# Side-chain recognition between a minibinder and flagellar protein FlgN

The target was flagellar protein FlgN from Desulfovibrionaceae.

Target sequence: MTTRILENLSRQYQALKVLKFLQQEEFAHLKEFRPQSVGAVEFSIQELMRQIMAERQGARRMMHAINPSAKRLAELAETFGGEWENARTLLEKIDRLEQECAKQAEKSYSLALALFDQSSGYVDFFKKQLTPTRESYGPRGVFAKTKPAPAMLRGAL

Starting minibinder: MEEPFRKGLKELMKEHPELPPKEAKFLFMHNQLMLAIVTFKFLAKHTKDPKKKKMFEEKAEKAIKVLKLLKEVAKEEGVDVDELVKRVN

This is the structural model for those sequences.
């Protein structure tokens, strides 16, 4: 049972390393204006987070099977015996990576928030510039030969 | 928004000096709308507040509609935006 828990922790550690890499890539793609790449990486991140959560639930089930009252793997240290040092080291690495992943996720969210006001402004601005004048829109709705160009496109650079 | 638009467009035209000003304008608008869509969808997915999530989703939908309008207006002006984007990427 404790060997299976160690294997689970090792998988969690490896998955978190990949998660951190993907989150760094996501931040770079958002910063460098690569929207398709952001979408692809975001899909991979969500699949990996699902895997990590499943591994954590598996570790909790195995811990509960050994000691139904245990809330933390440290309470099973005697059961691990000589393997406890390896388990403790993995738990420390997992905790560090989780904090690093959380920090990276906050950086990406903060970047998106910084882009929000300008992007919202451009959407509204472009909508106005692309919308034809409607005062002459009659019941027939014919604009073909007299349609004015949007205001933004009338100007020369 | 007028000044940031002109400044950003001027920079894009430096990167693509071969593009007529009309095509550069459509390309810039396309790029900014794509950034807006990605930004709003990202915020909607990652926000914890259900009211903000709905607001971000609505802004993404609005940006998508404006992008469709851009493509329609460009087509009337003789510009295929999808082809233009492929040509410069």
């Amino acid at each position: 049972m404790t060997t299976r828990i160690l294997e689970n922790l090792s998988r969690q550690y490896q998955a978190l390393k990949v998660l951190k890499f993907l989150q760094q890539e996501e931040f770079a793609h958002l910063k460098e204006f690569r929207p398709q790449s952001v979408g692809a990486v975001e899909f991979s991140i969500q699949e990996l987070m699902r895997q990590i959560m499943a591994e954590r639930q598996g570790a909790r089930r195995m811990m509960h099977a050994i000691n139904p009252s245990a809330k933390r793997l440290a309470e099973l240290a005697e059961t691990f015996g000589g393997e406890w040092e390896n388990a403790r080291t993995l738990l420390e690495k997992i905790d560090r990576l989780e904090q690093e992943c959380a920090k990276q996720a906050e950086k990406s969210y903060s970047l998106a928030l910084a882009l929000f006001d300008q992007s919202s402004g451009y959407v509204d601005f472009f909508k106005k510039q692309l919308t034809p004048t409607r005062e002459s829109y009659g019941p027939r709705g014919v604009f073909a030969k007299t349609k004015p160009a949007p205001a933004m496109l009338r100007g020369a650079l | 928004m007028e000044e940031p638009f002109r400044k950003g467009l001027k920079e894009l035209m430096k990167e693509h000096p071969e593009l007529p000003p009309k095509e550069a304008k459509f390309l810039f608008m396309h790029n900014q709308l794509m950034l807006a869509i990605v930004t709003f969808k990202f915020l909607a997915k990652h926000t914890k507040d259900p009211k903000k999530k709905k607001m971000f989703e609505e802004k993404a939908e609005k940006a998508i509609k404006v992008l469709k309008l851009l493509k329609e207006v460009a087509k009337e002006e003789g510009v295929d935006v999808d082809e233009l984007v492929k040509r410069v990427n």

Nothing was measured experimentally; all structures and binding effects were computational predictions.

## Trial 1: A63L + E77S

A63L + E77S was predicted to weaken binding greatly, so the starting design remained the reference. In binder helix 3, Ala63 had rested against target Val123, while Glu77 only grazed FlgN. The variant could not be placed reliably, leaving its contacts unknown. Leucine may have been too bulky for the space alanine occupied, although the substitutions were not tested separately.

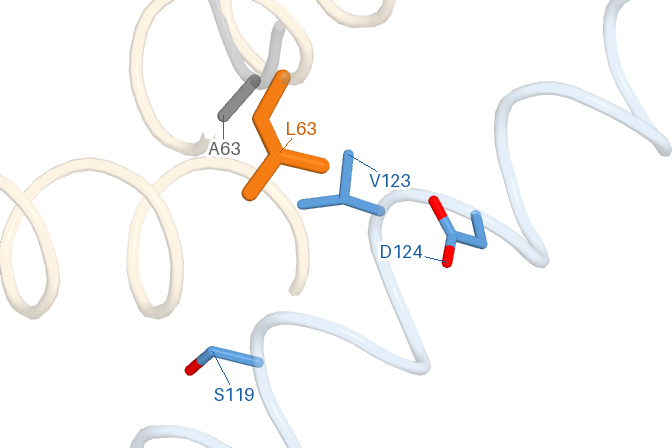
A63L, overlaid on the earlier pose near target Ser119, Val123 and Asp124, with the old side chain gray, the new orange and target residues blue. Each close-up shows one of several predicted models, with close polar atoms joined by dashes; the text counts only contacts that most of the models share.

## Trial 2: V73K + E76L

V73K + E76L was predicted to be harmless but no improvement, and was not kept. In binder helix 3, Lys73 touched target Leu130 as valine had, plausibly through the hydrocarbon stretch of its side chain. Position 76 made no lasting contact as either glutamate or leucine.

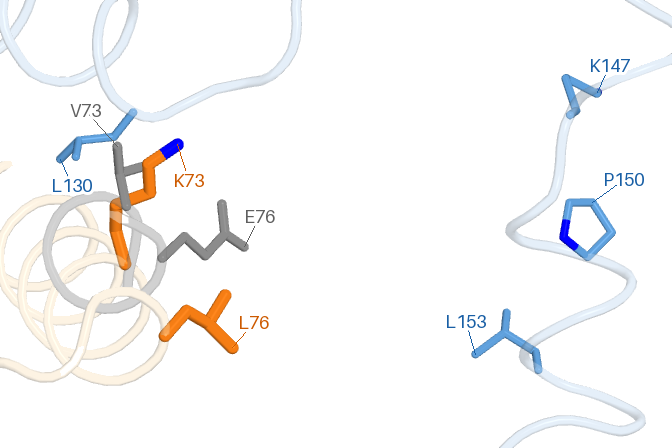
V73K + E76L with target Leu130, Lys147, Pro150 and Leu153.

## Trial 3: N31D + Q32E + F42L + K45R

N31D + Q32E + F42L + K45R, all in binder helix 2, was predicted to strengthen binding and became the reference. Where Lys45 had only brushed the target, Arg45 formed salt bridges with target Glu26 and Glu42; its broad guanidinium group suits neighboring carboxylates. The smaller Leu42 retained target Glu26 and Ser108 but gave up Tyr109 and Ala112. Binder Glu32 stayed against target Tyr122 and Phe126, and binder Asp31 just reached target Pro35.

The binder also shifted, its Arg6 engaging target Phe33 and Gln118 as its Met1 let go. The salt bridges offered a likely explanation, but no substitution could be credited alone.

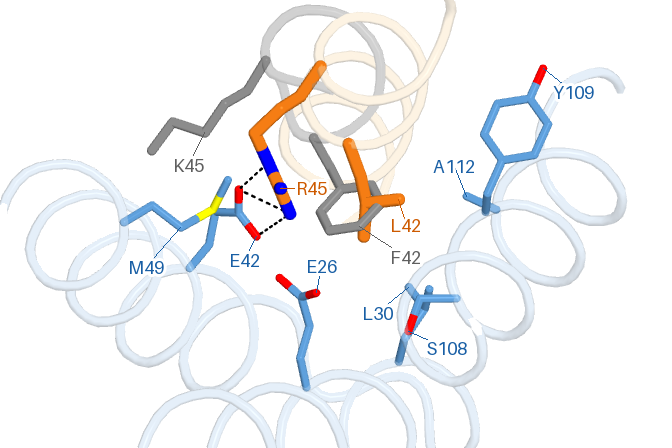
F42L + K45R among target Glu26, Glu42, Ser108, Tyr109 and Ala112.

## Trial 4: M55I + V73L

M55I + V73L was expected neither to help nor to hurt, and the reference stood. In binder helix 3, Ile55 lost methionine's contact with target Phe116, while Leu73 kept target Leu130 and added Val142. These hydrophobic changes may have offset one another, or each mattered little.

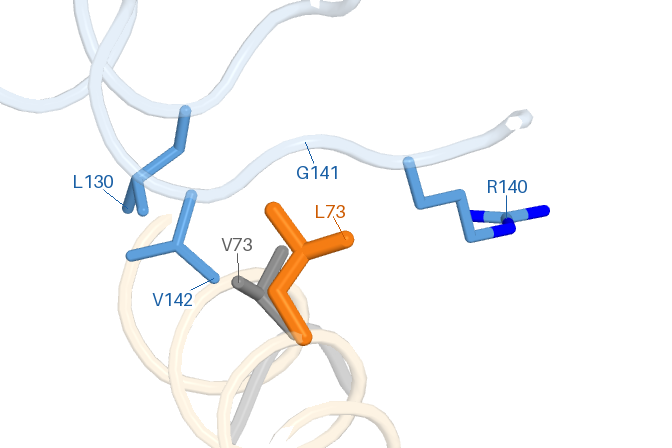
V73L beside target Leu130 and Val142.

## Trial 5: L35D + H46Q

L35D + H46Q was far inferior by the score and was discarded. In binder helix 2, Leu35 had lain against target Phe33 and Pro35, and His46 against target Ala105 and Tyr109. No dependable model of the new complex emerged. Burying a charged aspartate against nonpolar rings would be costly, but this trial alone could not assign blame.

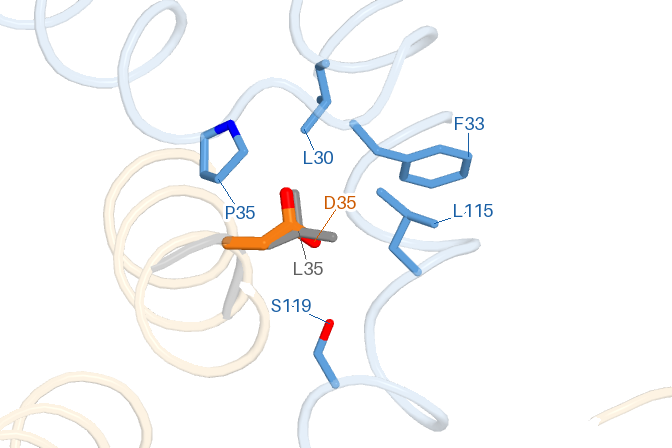
L35D, overlaid on the earlier pose near target Leu30, Phe33, Pro35 and Leu115.

## Trial 6: R6N + V38I

R6N + V38I was predicted to impair binding and was dropped. Arg6, in the binder's N-terminal loop, had leaned on target Phe33 and hydrogen-bonded to Gln118 and Ser119; the shorter asparagine held no steady contact. In helix 2, Ile38 still met target Val38 but exchanged Pro35 for Gly39. Binder Arg45 also lost its salt bridge to target Glu26. Either the detached loop residue or the added bulk could have been responsible.

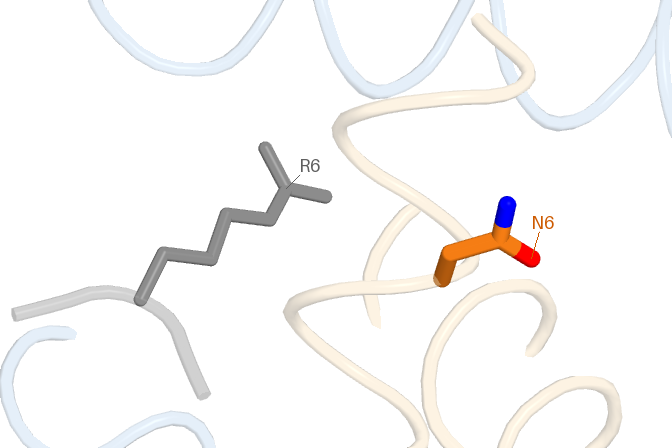
R6N, with the earlier binder overlaid on the new pose and no target residue near enough to draw.

## Trial 7: F28D + L33Y

F28D + L33Y was expected to hurt badly, leaving the reference unchanged. In binder helix 2, Phe28 had nestled against target Tyr122 and Phe126, whereas aspartate only hydrogen-bonded to Tyr122. Binder Tyr33 kept target Phe126 and bonded to the Tyr122 backbone, but lost leucine's contact with Val123, and the pose moved. New hydrogen bonds apparently could not repay the lost nonpolar packing.

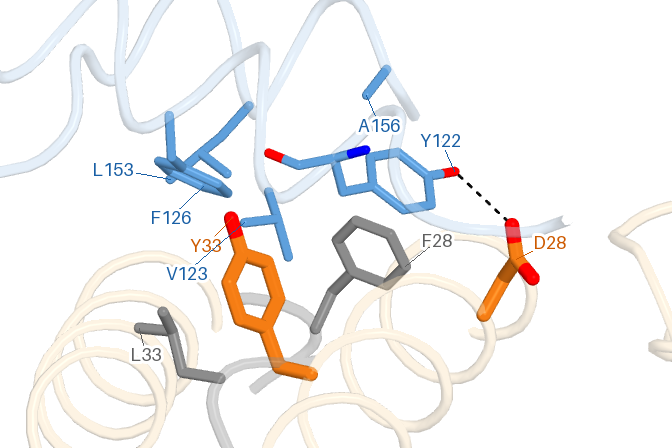
F28D + L33Y facing target Tyr122, Val123 and Phe126.

## Trial 8: P4E + G8N + F56Y + L70F

P4E + G8N + F56Y + L70F left predicted binding about the same and was not adopted. In the binder's N-terminal loop, Glu4 lost proline's contacts with target Lys31 and Phe33, while Asn8 gained a hydrogen bond to target Tyr122. Binder Met1 returned to the interface as Arg6 left target Phe33 and Gln118, suggesting that the loop had comparable alternative arrangements. In helix 3, Tyr56 and Phe70 preserved contacts with target Phe116 and Leu130, respectively.

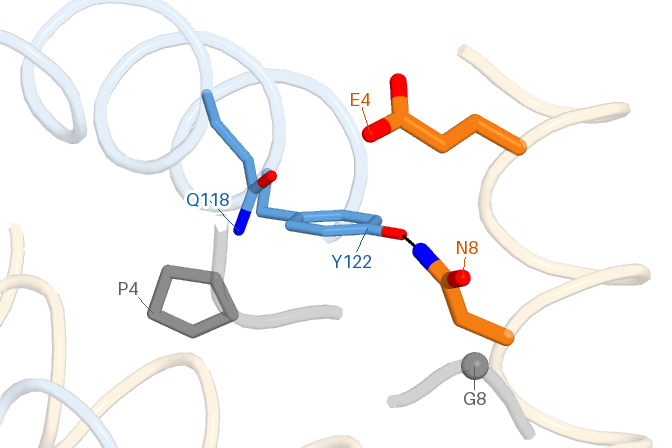
P4E + G8N near target Gln118 and Tyr122, with the earlier binder overlaid on the new pose.

## Trial 9: F5Y + L9V

By the score, F5Y + L9V was roughly level with the reference, which was retained. Phe5 in the binder's loop had scarcely reached target Phe33; in a shifted pose, Tyr5 met target Phe125 and Phe126 and made a backbone hydrogen bond to Tyr122. Binder Pro4 and Arg6 lost contacts, perhaps canceling that gain. Position 9, in helix 1, had no stable target partner before or after.

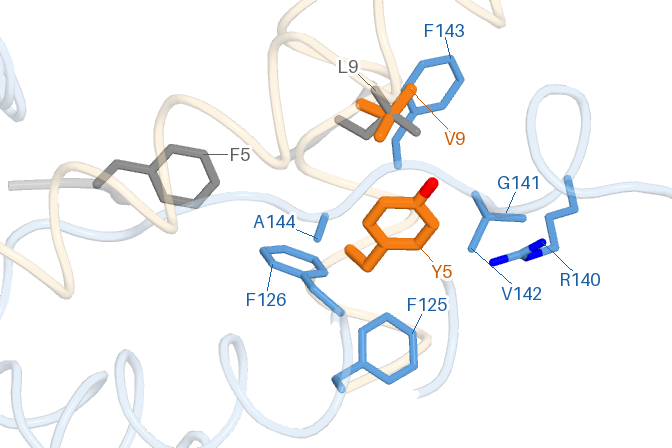
F5Y + L9V near target Phe125, Phe126 and Phe143, with the earlier binder overlaid on the new pose.

## Trial 10: E32G + F56Y

E32G + F56Y was predicted to be harmful and was set aside. Binder Glu32 had lain along target Tyr122 and Phe126, which glycine hardly reached, and the pose shifted. Binder Tyr56 still touched target Phe116. Because F56Y had been tolerated in trial 8, E32G was the likelier cause: glycine removes packing surface and tends to destabilize a helix.

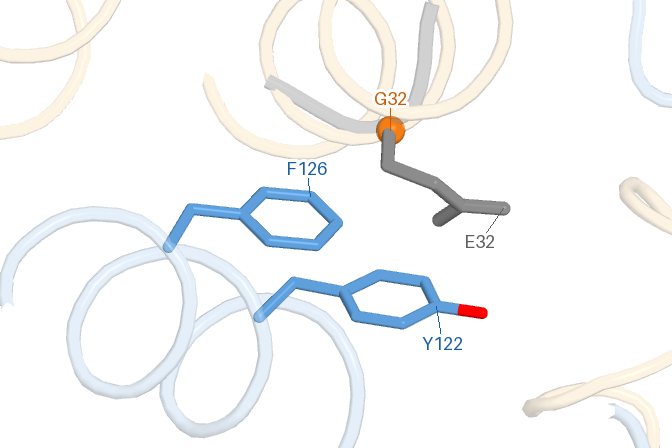
E32G opposite target Tyr122 and Phe126.

## Trial 11: H46Q + K59E

H46Q + K59E was predicted to improve binding, and both substitutions entered the reference. Like histidine, binder Gln46 sat against target Ala105 and Tyr109. In helix 3, Glu59 preserved lysine's contact with target Phe116 and hydrogen bond to Ser120. Binder Thr47 gained contact with target Tyr109, but the contacts otherwise did little to explain the result. The success of a variant containing H46Q pointed to L35D as the liability in trial 5.

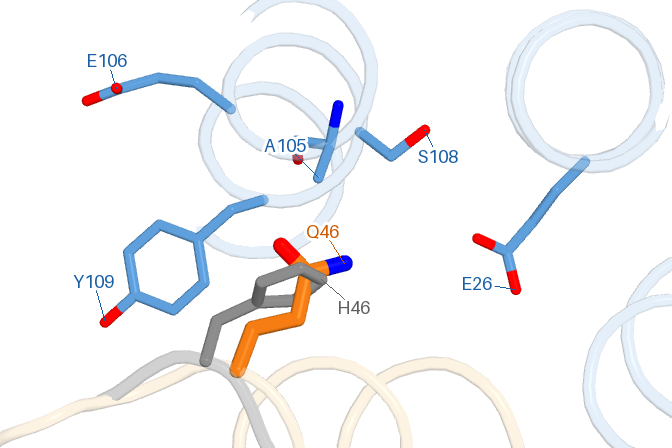
H46Q beside target Ala105, Glu106 and Tyr109.

## Trial 12: L9V + Q46F

Against the new reference, L9V + Q46F was inferior by the score and was rejected. Binder Val9 remained without a steady partner, and Phe46 touched the same target residues as glutamine, Ala105 and Tyr109. The binder's loop again traded Arg6 contacts for Met1 contacts. Since L9V and a similar trade had been tolerated in trial 9, the large nonpolar ring probably suited position 46 less well than a flexible amide.

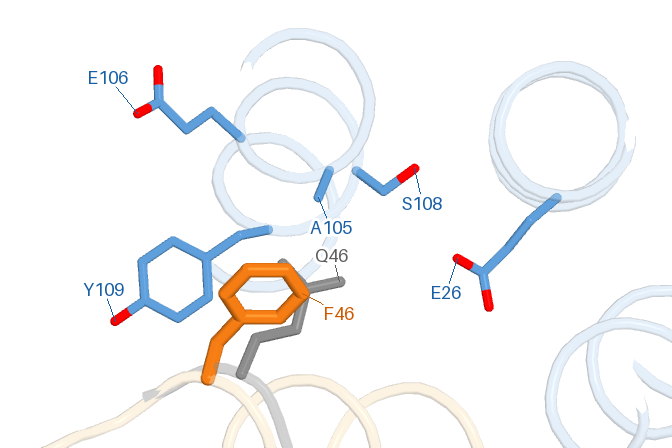
Q46F beside target Ala105, Glu106 and Tyr109.

## Trial 13: E3D + M29F + V38R + F56I

E3D + M29F + V38R + F56I was predicted to impair binding severely and was not carried forward. Shortening Glu3 in the binder's loop removed a salt bridge to target Lys31. In helix 2, Phe29 added target Gln129 and Phe143 to methionine's partners, Phe126 and Leu130, while Arg38 brought a large charged group against target Pro35, Val38 and Gly39. Binder Ile56 kept target Phe116, but binder Met55 lost it. Arginine at a nonpolar site was a plausible, though unisolated, cause.

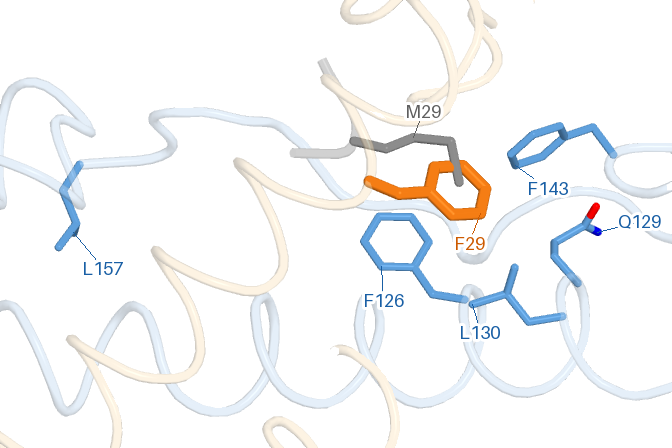
M29F among target Phe126, Gln129, Leu130 and Phe143.

## Trial 14: M29L + L42I

M29L + L42I was expected to hurt, so the reference held. In binder helix 2, Leu29 kept target Phe126 but no longer reached Leu130, and Ile42 kept target Glu26 while exchanging Ser108 for Ala112. Binder Phe28 also came away from target Tyr122 and Phe126. Side-chain shape seemed to matter even when hydrophobic character was conserved.

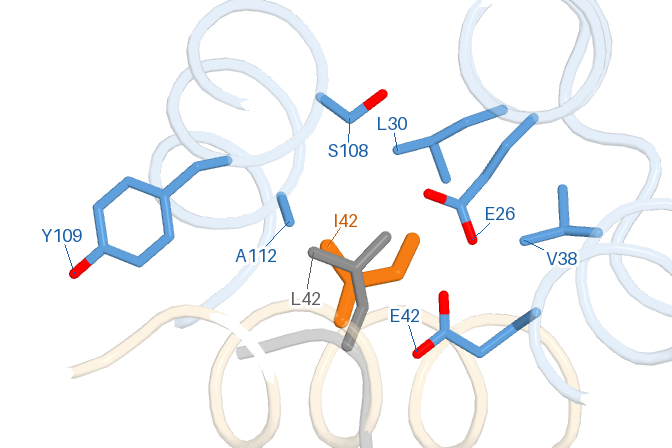
L42I near target Glu26, Ser108 and Ala112.

## Trial 15: M34L + T47W

M34L + T47W was predicted to be very harmful and was discarded. In binder helix 2, Leu34 kept target Pro35 and added Gln36; in the following loop, Trp47 met target Tyr109 as threonine had. Binder Val38 lost its packing against target Pro35, as did binder Arg45 against target Glu42 and Gln46. The branched leucine or bulky tryptophan may have disturbed the seating of the helix.

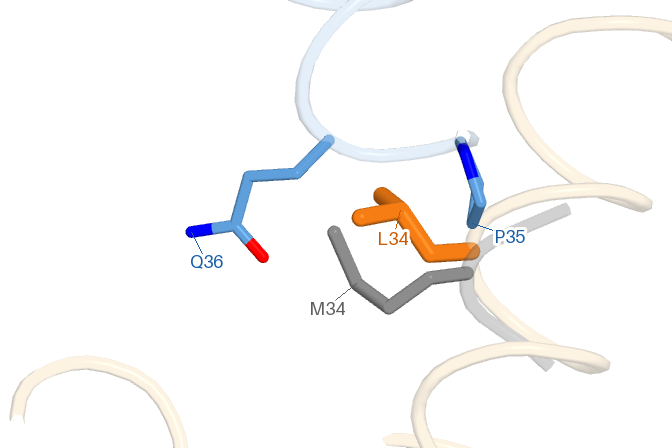
M34L next to target Pro35 and Gln36.

## The final design and what FlgN favored

The best design came from trial 11 and carried N31D + Q32E + F42L + K45R + H46Q + K59E. It was far superior to the start by the score, with a confidently predicted interface.

Final sequence: MEEPFRKGLKELMKEHPELPPKEAKFLFMHDELMLAIVTFKLLARQTKDPKKKKMFEEEAEKAIKVLKLLKEVAKEEGVDVDELVKRVN

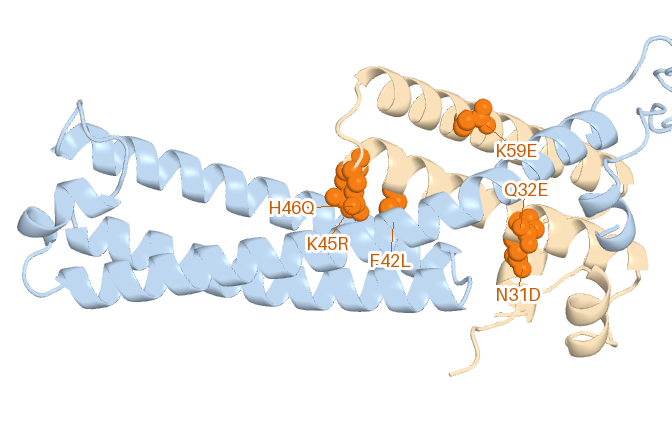
The final complex, with the target pale blue, the binder pale orange and side chains that differ from the start as orange spheres.

The predictions favored a closely fitted, largely nonpolar face on binder helix 2: Phe28, Met29 and Leu33 around target Phe126; Met34, Leu35 and Val38 around target Pro35; and Phe40 and Leu43, never varied, on target Phe116. In helix 3, a small Ala63 lay against target Val123. The preferred polar residues, each introduced alongside other substitutions, were binder Arg45 between target Glu26 and Glu42, Gln46 beside target Tyr109, and Glu59 at target Ser120. Binder position 73 and parts of the N-terminal loop tolerated variation.

With the caution that substitutions were always tested in groups, the predictions argued against charge at binder positions 28, 35 and 38, added bulk at 33, 38, 46, 47 and 63, glycine at 32, and altered branching at 29, 34 and 42.